Client: Which surface does this 79-residue minibinder cover on its target, the glycine cleavage system H protein from Oppiidae?

Target sequence: MSFAITFSRSKVWKLNVNKLCKVMSNRYSVQNPAFITKQIRHASDRRYSDKHEWLALDSTQKVGTVGISKYAEEALGDVVYVQLPDVDQQFAQNDEVGAVESVKAASEIFTPVSGRIVEINDKLEDKPGLVNSSCYESGWLFRIELSQKEELDQLMDEESYQTFLKSIREE

Starting binder: QPVHPMTPAELGRAYEFHRAMFPYLLRRFLRREGGRASRAAIRAEIRKLTKRQEKIRANIDEVYERRNREYREALRAAQ

Predicted complex (target, then binder):
Amino acid sequence: MSFAITFSRSKVWKLNVNKLCKVMSNRYSVQNPAFITKQIRHASDRRYSDKHEWLALDSTQKVGTVGISKYAEEALGDVVYVQLPDVDQQFAQNDEVGAVESVKAASEIFTPVSGRIVEINDKLEDKPGLVNSSCYESGWLFRIELSQKEELDQLMDEESYQTFLKSIREE
Amino acid sequence: QPVHPMTPAELGRAYEFHRAMFPYLLRRFLRREGGRASRAAIRAEIRKLTKRQEKIRANIDEVYERRNREYREALRAAQ
Repeated sequence: MSFAITFSRSKVWKLNVNKLCKVMSNRYSVQNPAFITKQIRHASDRRYSDKHEWLALDSTQKVGTVGISKYAEEALGDVVYVQLPDVDQQFAQNDEVGAVESVKAASEIFTPVSGRIVEINDKLEDKPGLVNSSCYESGWLFRIELSQKEELDQLMDEESYQTFLKSIREE
Repeated sequence: QPVHPMTPAELGRAYEFHRAMFPYLLRRFLRREGGRASRAAIRAEIRKLTKRQEKIRANIDEVYERRNREYREALRAAQ
């Protein structure tokens, strides 16, 4: 009973992600979509939300792979359970789609983009620790077919994300 | 980058934290159903939450064993 309340407050408190997030995402809304599409074709062109989810588009530019960043997995600690959405569910940007649970905390997973779930990482049922050991590779969470490609303009590139991390770490 | 061991106290807190999730998740399920869930649906949810809790407990045990093994290995390497 009281654990459920502590759980929610502790998770939000521990990640401390709410302080700076909305301001930084607005800085990128005017970028040229065609130029961004070319950059996304590279494997290292991950985009990040202020909730520490990353998105990497596939070669079709229609499907994105989503996971949590290195900063997020370090903040959570050892992951022991991942709750993922069902294939074919549809979500709006920033909807809660699941949760990541560690030995000491739990965090909701929010989708960085609107779309339909096309795949989930089945390996996380038996090996949730992949989120820690391979957060950008084997530890991905779900794949989503984008319904609103313009939302990509609101996500941070790697350089902007690292700047964002510096601003919240100094707090 | 030293690996930190997991103490028995931390293990106990992890067990307690995740055990408390069961009644919370069950109450959330019942609220979302608006009191309309059948007895069969409630039993199915309890079975699902029980399997979830068992899986999490096993994964916590694995983390405990791994972190303490890695810590012992790190101590030996520092000798």

Consultant: Mainly strands and loops, where the target's Val80, Tyr81, Val103 and Ala105 offer packing surfaces alongside acidic Asp78 and Glu101. Two binder helices lie against this patch. Every structure and binding effect here is computed rather than measured. Each candidate is compared with the parent sequence, meaning the best design so far.

Client: Does Phe17Val with Ile60Lys weaken binding?

Consultant: Yes, greatly, by prediction. In the parent sequence, Phe17 on helix 1 rests against target Ala105, and Ile60 on helix 2 against target Val80. The candidate has no reliably placed complex, so its contacts cannot be read. Shrinking one hydrophobic side chain and giving another a charge could both hurt.

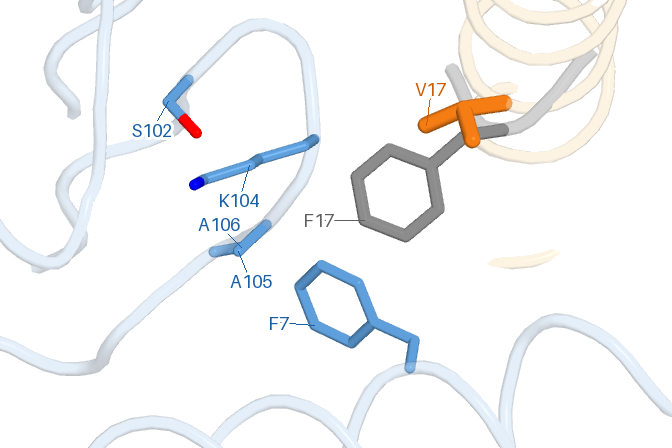
Phe17Val overlaid on the parent's pose, with the old side chain gray, the new one orange, and target Phe7, Ser102, Lys104, Ala105 and Ala106 blue. These views use one predicted model apiece and draw its polar contacts as dashes; the text counts only contacts that most of the models share.

Client: Is the Phe17Tyr and Asn59Tyr candidate a weaker or stronger partner?

Consultant: Much weaker in the predictions. Binder Asn59, on helix 2, originally hydrogen-bonds to the backbone of target Val80 and lies against Val80 and Pro128. A bulky tyrosine may not fit there, but with no trustworthy pose and a hydroxyl also added at position 17, the cause stays open.

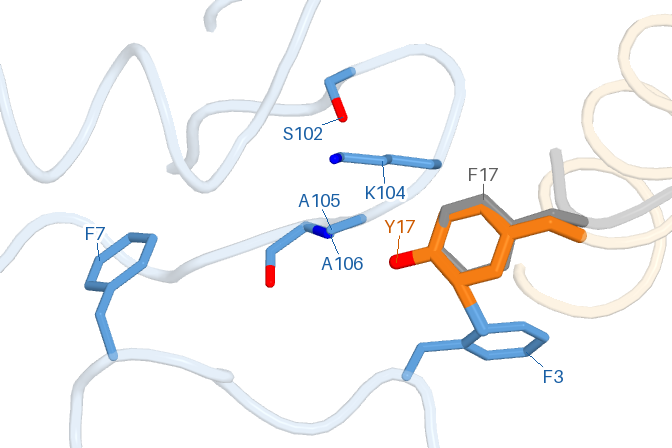
Phe17Tyr with target residues including Lys104, Ala105 and Ala106.

Client: Does Phe17Val alone make this a weaker binder?

Consultant: Yes, a weaker predicted binder. Valine only grazes target Lys104 and Ala105, and binder Met21 loses its contact with target Phe7. Valine probably lacks the ring's reach. The loss is smaller than with Ile60Lys included, suggesting that the lysine does additional harm.

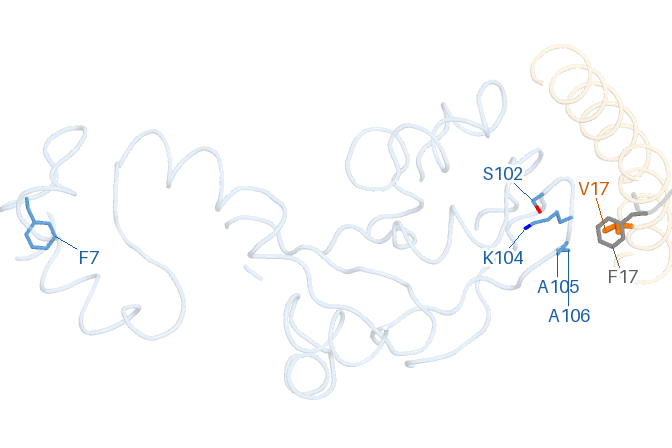
Phe17Val with target Phe7, Ser102, Lys104, Ala105 and Ala106.

Client: Is Tyr24Phe with Arg52Leu worse at binding than the parent sequence?

Consultant: Yes, far worse, as modelled. Position 24 on helix 1 has no lasting target contact either way. On helix 2, leucine keeps Arg52's packing against target Tyr81 but loses its salt bridge to target Glu101, a plausible cost. Binder Met21 also leaves target Phe7.

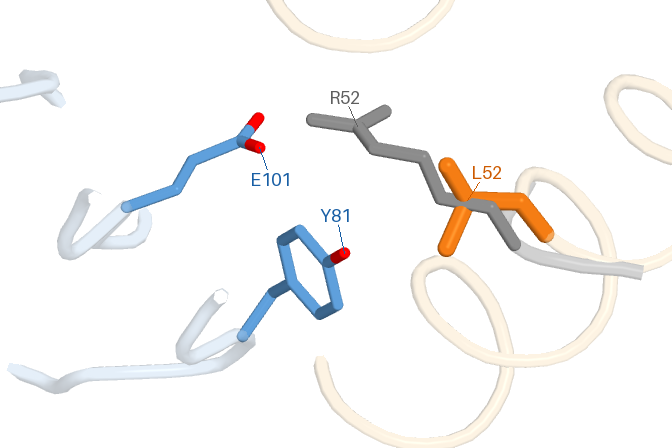
Arg52Leu with target Tyr81 and Glu101.

Client: Does Ile60Leu lose or gain affinity?

Consultant: It gains predicted affinity and becomes the parent sequence. Isoleucine contacts target Val80, whereas leucine reaches both Val80 and Val103. The two are equal in size, but leucine branches farther from the backbone, which may suit this hydrophobic pair. Binder Arg28 and Arg32 also gain salt bridges to target Glu96, although binder His18 and Val63 stop packing against target Glu101 and Val103, respectively.

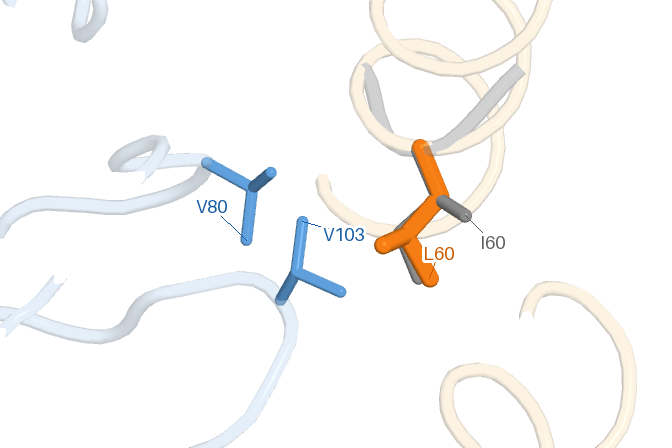
Ile60Leu with target Val80 and Val103.

Client: Is Ala14Asp with Phe17Tyr better, worse or the same?

Consultant: Worse, by prediction. On helix 1, Asp14 keeps alanine's contact with target Val103 and adds a salt bridge to Lys104. Binder Tyr17 retains the ring's packing against target Lys104 and Ala105 and hydrogen-bonds to the Ala106 backbone. However, the binder shifts, gaining other contacts while its loop residue Met6 leaves target Val103. Added polar bonds evidently need not improve the overall fit.

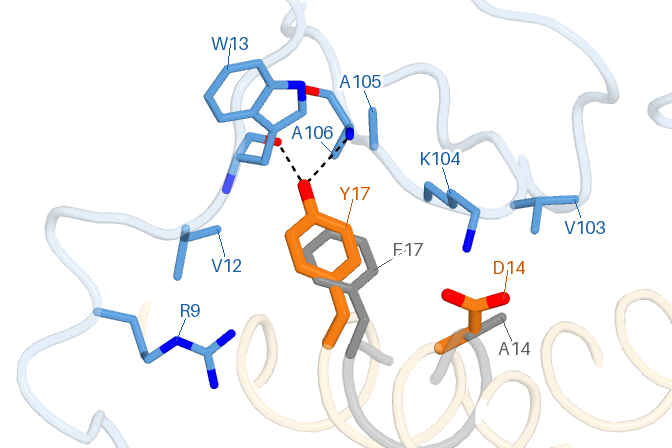
Phe17Tyr and Ala14Asp with target residues including Val103, Lys104, Ala105 and Ala106.

Client: Does Tyr24Gln with Arg52Leu weaken binding?

Consultant: Yes, predicted binding falls sharply, and no dependable pose emerges. In the parent sequence, Tyr24 merely brushes target Phe7, while Arg52 engages target Tyr81 and Glu101. Removing the positive charge is again a reasonable suspect, though the glutamine may contribute.

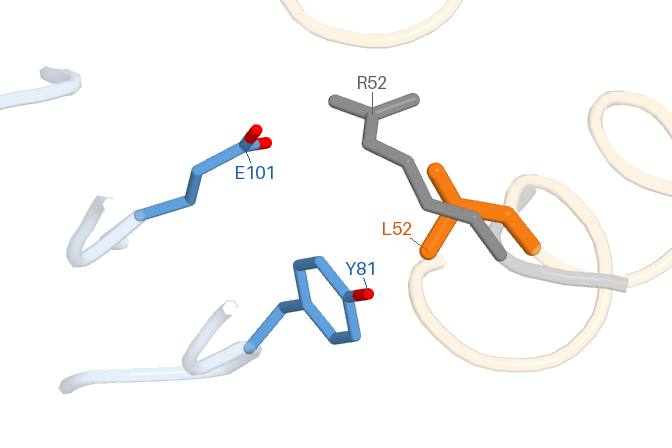
Arg52Leu with target Tyr81 and Glu101.

Client: Is the Ala20Tyr and Leu60Gly candidate a weaker or stronger partner?

Consultant: Much weaker, as computed. On helix 1, Ala20 has no stable contact, and tyrosine only skims target Ala4. Glycine gives up Leu60's packing against the two target valines, scarcely reaching Val80, though binder Ile56 now meets that residue. Glycine probably leaves a hydrophobic gap and may also loosen the helix.

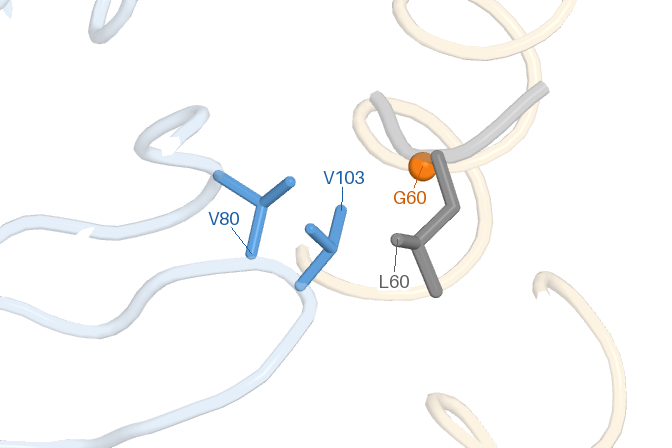
Leu60Gly with target Val80 and Val103.

Client: Do Ala14Lys and Arg66Gly make this a weaker binder?

Consultant: Yes, a far weaker one in the predictions. Lys14 touches target Val103 as alanine does, but Gly66 on helix 2 loses arginine's salt bridge to target Asp78. Binder Met6 leaves target Val103, while binder Lys55 and Val63 gain packing. The lost charge pair and glycine's flexibility could explain the drop, but neither mutation is isolated.

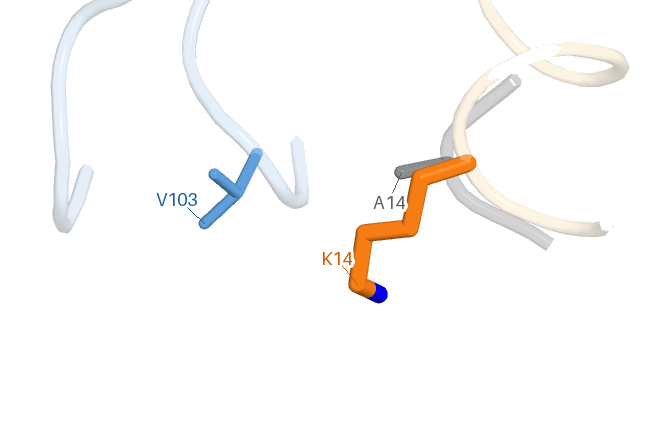
Ala14Lys with target Val103.

Client: Is Ala14Tyr with Lys51Ala worse than the parent sequence?

Consultant: Yes, its modelled binding is worse. Position 51 on helix 2 makes no persistent contact before or after. Tyr14 extends alanine's packing from target Val103 to Lys104, but the pose moves and, despite new contacts elsewhere, binder Met6 loses target Val103. That loss accompanies aspartate, lysine and tyrosine at position 14, so larger residues may crowd Met6 out.

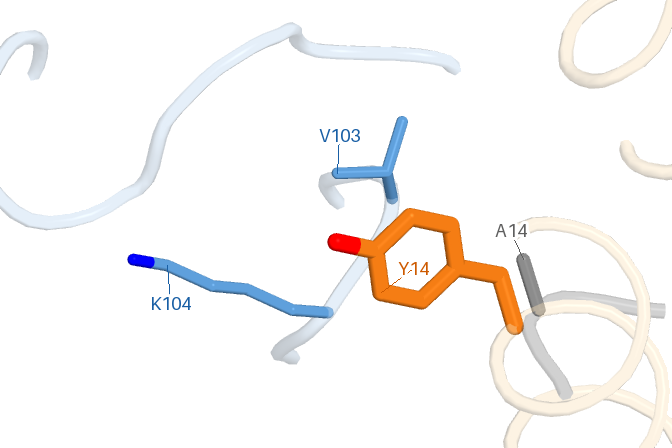
Ala14Tyr with target Val103 and Lys104.

Client: Does Asn59Val with Arg67Ala lose or gain affinity?

Consultant: It loses a great deal of predicted affinity. Val59 still sits against target Val80 and Pro128, but its side chain cannot make asparagine's hydrogen bond. Ala67, on helix 2, gives up the salt bridge to target Asp78. The binder shifts, and its Arg32 parts from target Glu96. Either mutation may remove a polar anchor that holds the helix in place.

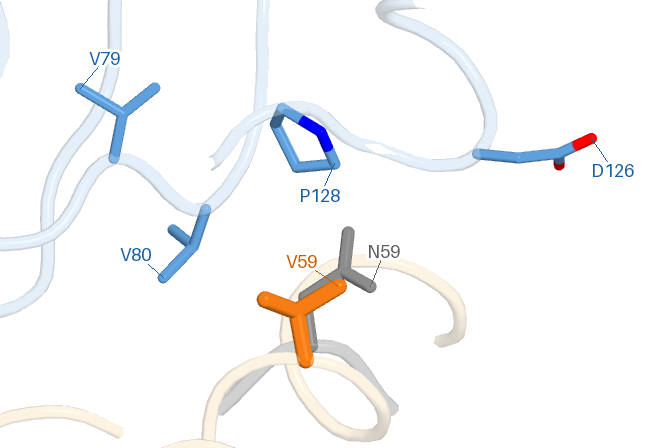
Asn59Val with target Val79, Val80, Asp126 and Pro128.

Client: Is Arg28Lys with Lys55Arg better, worse or the same?

Consultant: About the same by prediction, so the parent sequence stays. Lys28 on helix 1 preserves the salt bridge to target Glu96, though binder Arg32 loses its own. Arg55 on helix 2 keeps the bridge to target Asp126 and trades contacts with Glu125 for packing against Tyr81. Retaining both positive charges may be why the pair is tolerated.

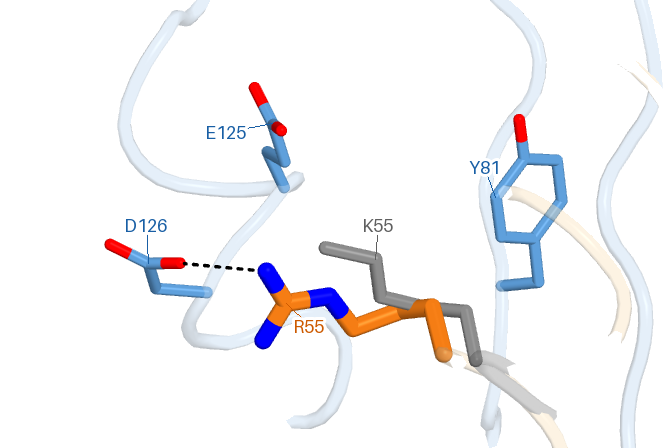
Lys55Arg with target Tyr81, Glu125 and Asp126.

Client: Does Arg52Ser weaken binding?

Consultant: Yes, it is predicted to. Serine still contacts target Tyr81, but the salt bridge to Glu101 disappears and the pose changes. This single mutation supports what the Arg52Leu candidates suggest: touching the target's ring seems insufficient without a long, positive side chain that reaches the acid.

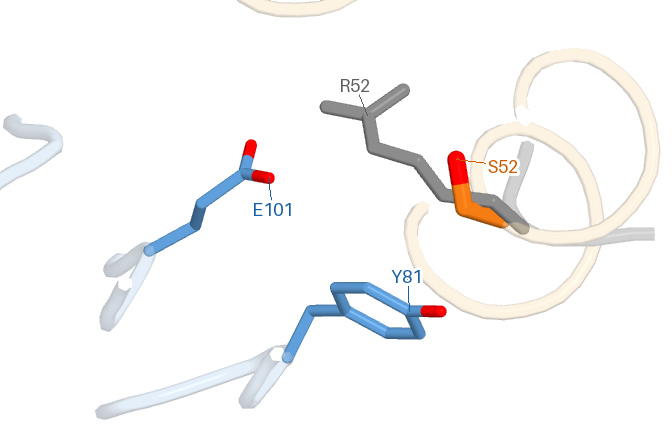
Arg52Ser with target Tyr81 and Glu101.

Client: Is the Arg13Ala and Leu25Tyr candidate a weaker or stronger partner?

Consultant: Stronger, as modelled, and both helix 1 mutations enter the parent sequence. Neither residue at position 13 holds a target contact, nor does Leu25. Tyr25, however, lies against target Glu101 and hydrogen-bonds to it, as suits a ring tipped with a hydroxyl. Binder His18 regains packing against target Glu101, binder Arg28 pairs with target Glu108, and binder Arg52 hydrogen-bonds to target Gln83. The contacts point toward tyrosine, but the gain belongs to the pair.

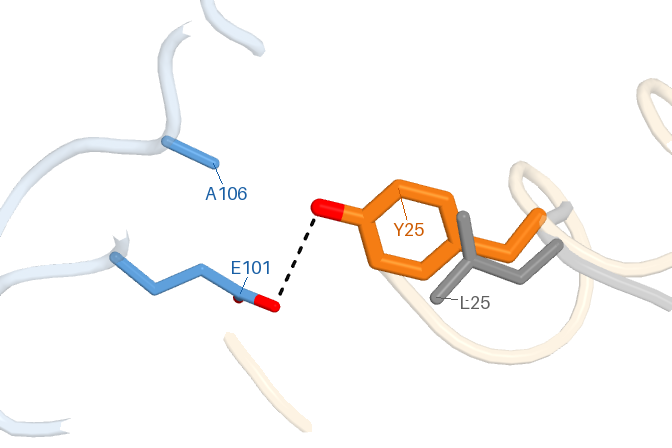
Leu25Tyr with target Glu101 and Ala106.

Client: Do Arg52Leu and Leu60Met make this a weaker binder?

Consultant: Yes, much weaker by prediction. Met60 keeps leucine's contacts with target Val80 and Val103. Leu52 stays against target Tyr81 but loses arginine's bonds to Gln83 and Glu101. The binder repositions and its helix 1 contacts rearrange, with His18 losing its hydrogen bond to the target's Ser102 backbone. This fits the other Arg52 replacements, without clearing methionine.

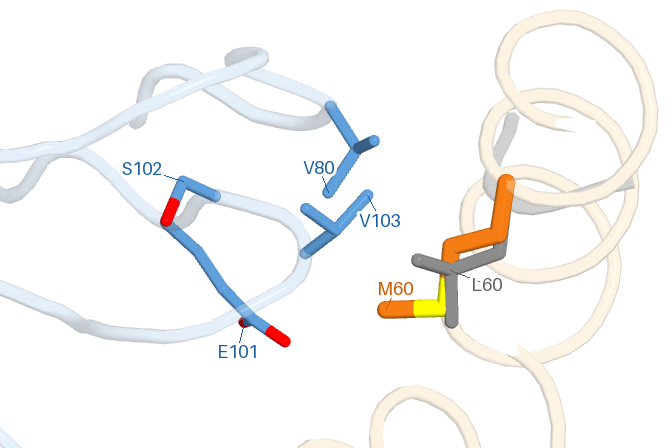
Leu60Met with target Val80, Glu101, Ser102 and Val103.

Client: Is Ala20Gly with Arg67Lys worse than the parent sequence?

Consultant: No, their computed binding is comparable, and the parent sequence is kept. Position 20 has no regular target contact either way, while Lys67 maintains arginine's salt bridge to target Asp78. Either positive side chain appears to serve there.

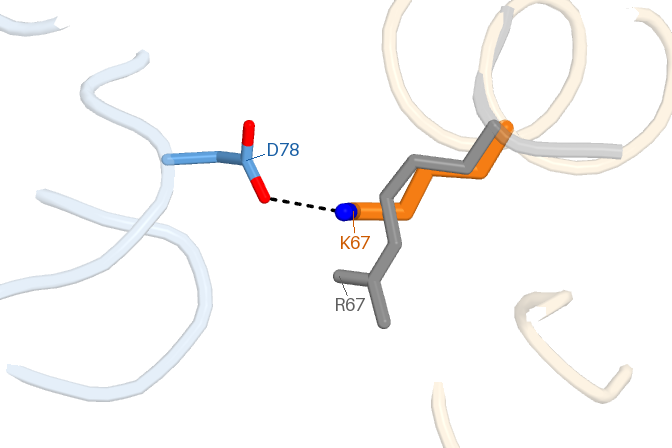
Arg67Lys with target Asp78.

Client: Does Ala13Ser with Arg32Leu lose or gain affinity?

Consultant: Neither, to judge by the predictions, so these mutations are not carried forward. Position 13 still lacks a steady partner. Leu32 on helix 1 drops the salt bridge to target Glu96, and binder Arg28 loses target Glu108. Those bridges seem dispensable, perhaps because Arg28 still pairs with target Glu96.

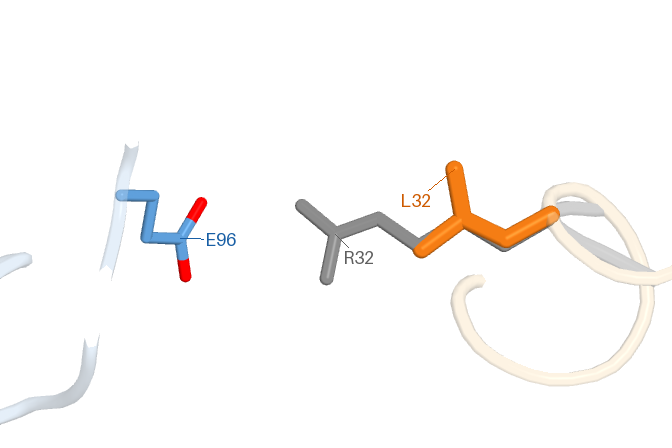
Arg32Leu with target Glu96.

Client: Which design comes out best overall?

Consultant: The one carrying Arg13Ala, Leu25Tyr and Ile60Leu. It has a confidently modelled interface and is predicted to bind better than the starting design.

Its sequence: QPVHPMTPAELGAAYEFHRAMFPYYLRRFLRREGGRASRAAIRAEIRKLTKRQEKIRANLDEVYERRNREYREALRAAQ

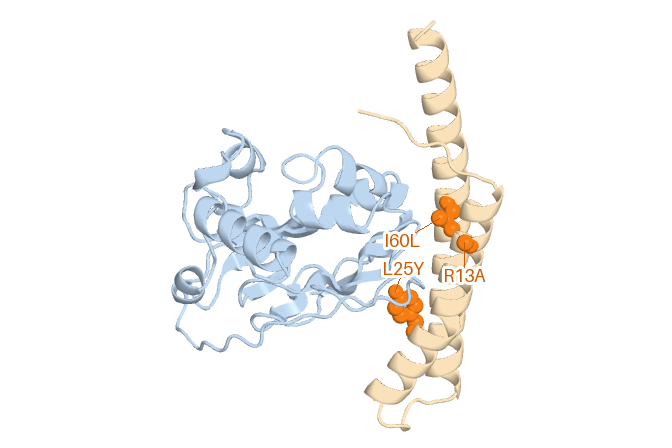
The whole complex, with the target pale blue, the binder pale orange, and the Arg13Ala, Leu25Tyr and Ile60Leu side chains as orange spheres.

Client: What does this target want from a binder?

Consultant: The predictions favor hydrophobic packing bordered by partners for the target's acids. For packing, they favor leucine at binder position 60, spanning target Val80 and Val103, and phenylalanine at 17, against target Lys104 through Ala106. Position 14 seems best kept small.

Around target Glu101, they favor arginine at binder position 52, with hydrogen bonds from binder His18 and Tyr25. They also favor keeping binder Asn59 against the target's Val80 backbone and positive residues at 66 and 67 facing target Asp78, although the evidence for positions 14, 25, 59, 66 and 67 comes from paired mutations, and His18 is never varied. Lysine appears acceptable at 28 and 67, and the charge at 32 looks optional.

They argue against removing the charge at 52, shrinking 17, enlarging 14, or placing glycine or lysine at 60. Extra contacts that come with a shifted pose are no assurance of better predicted binding.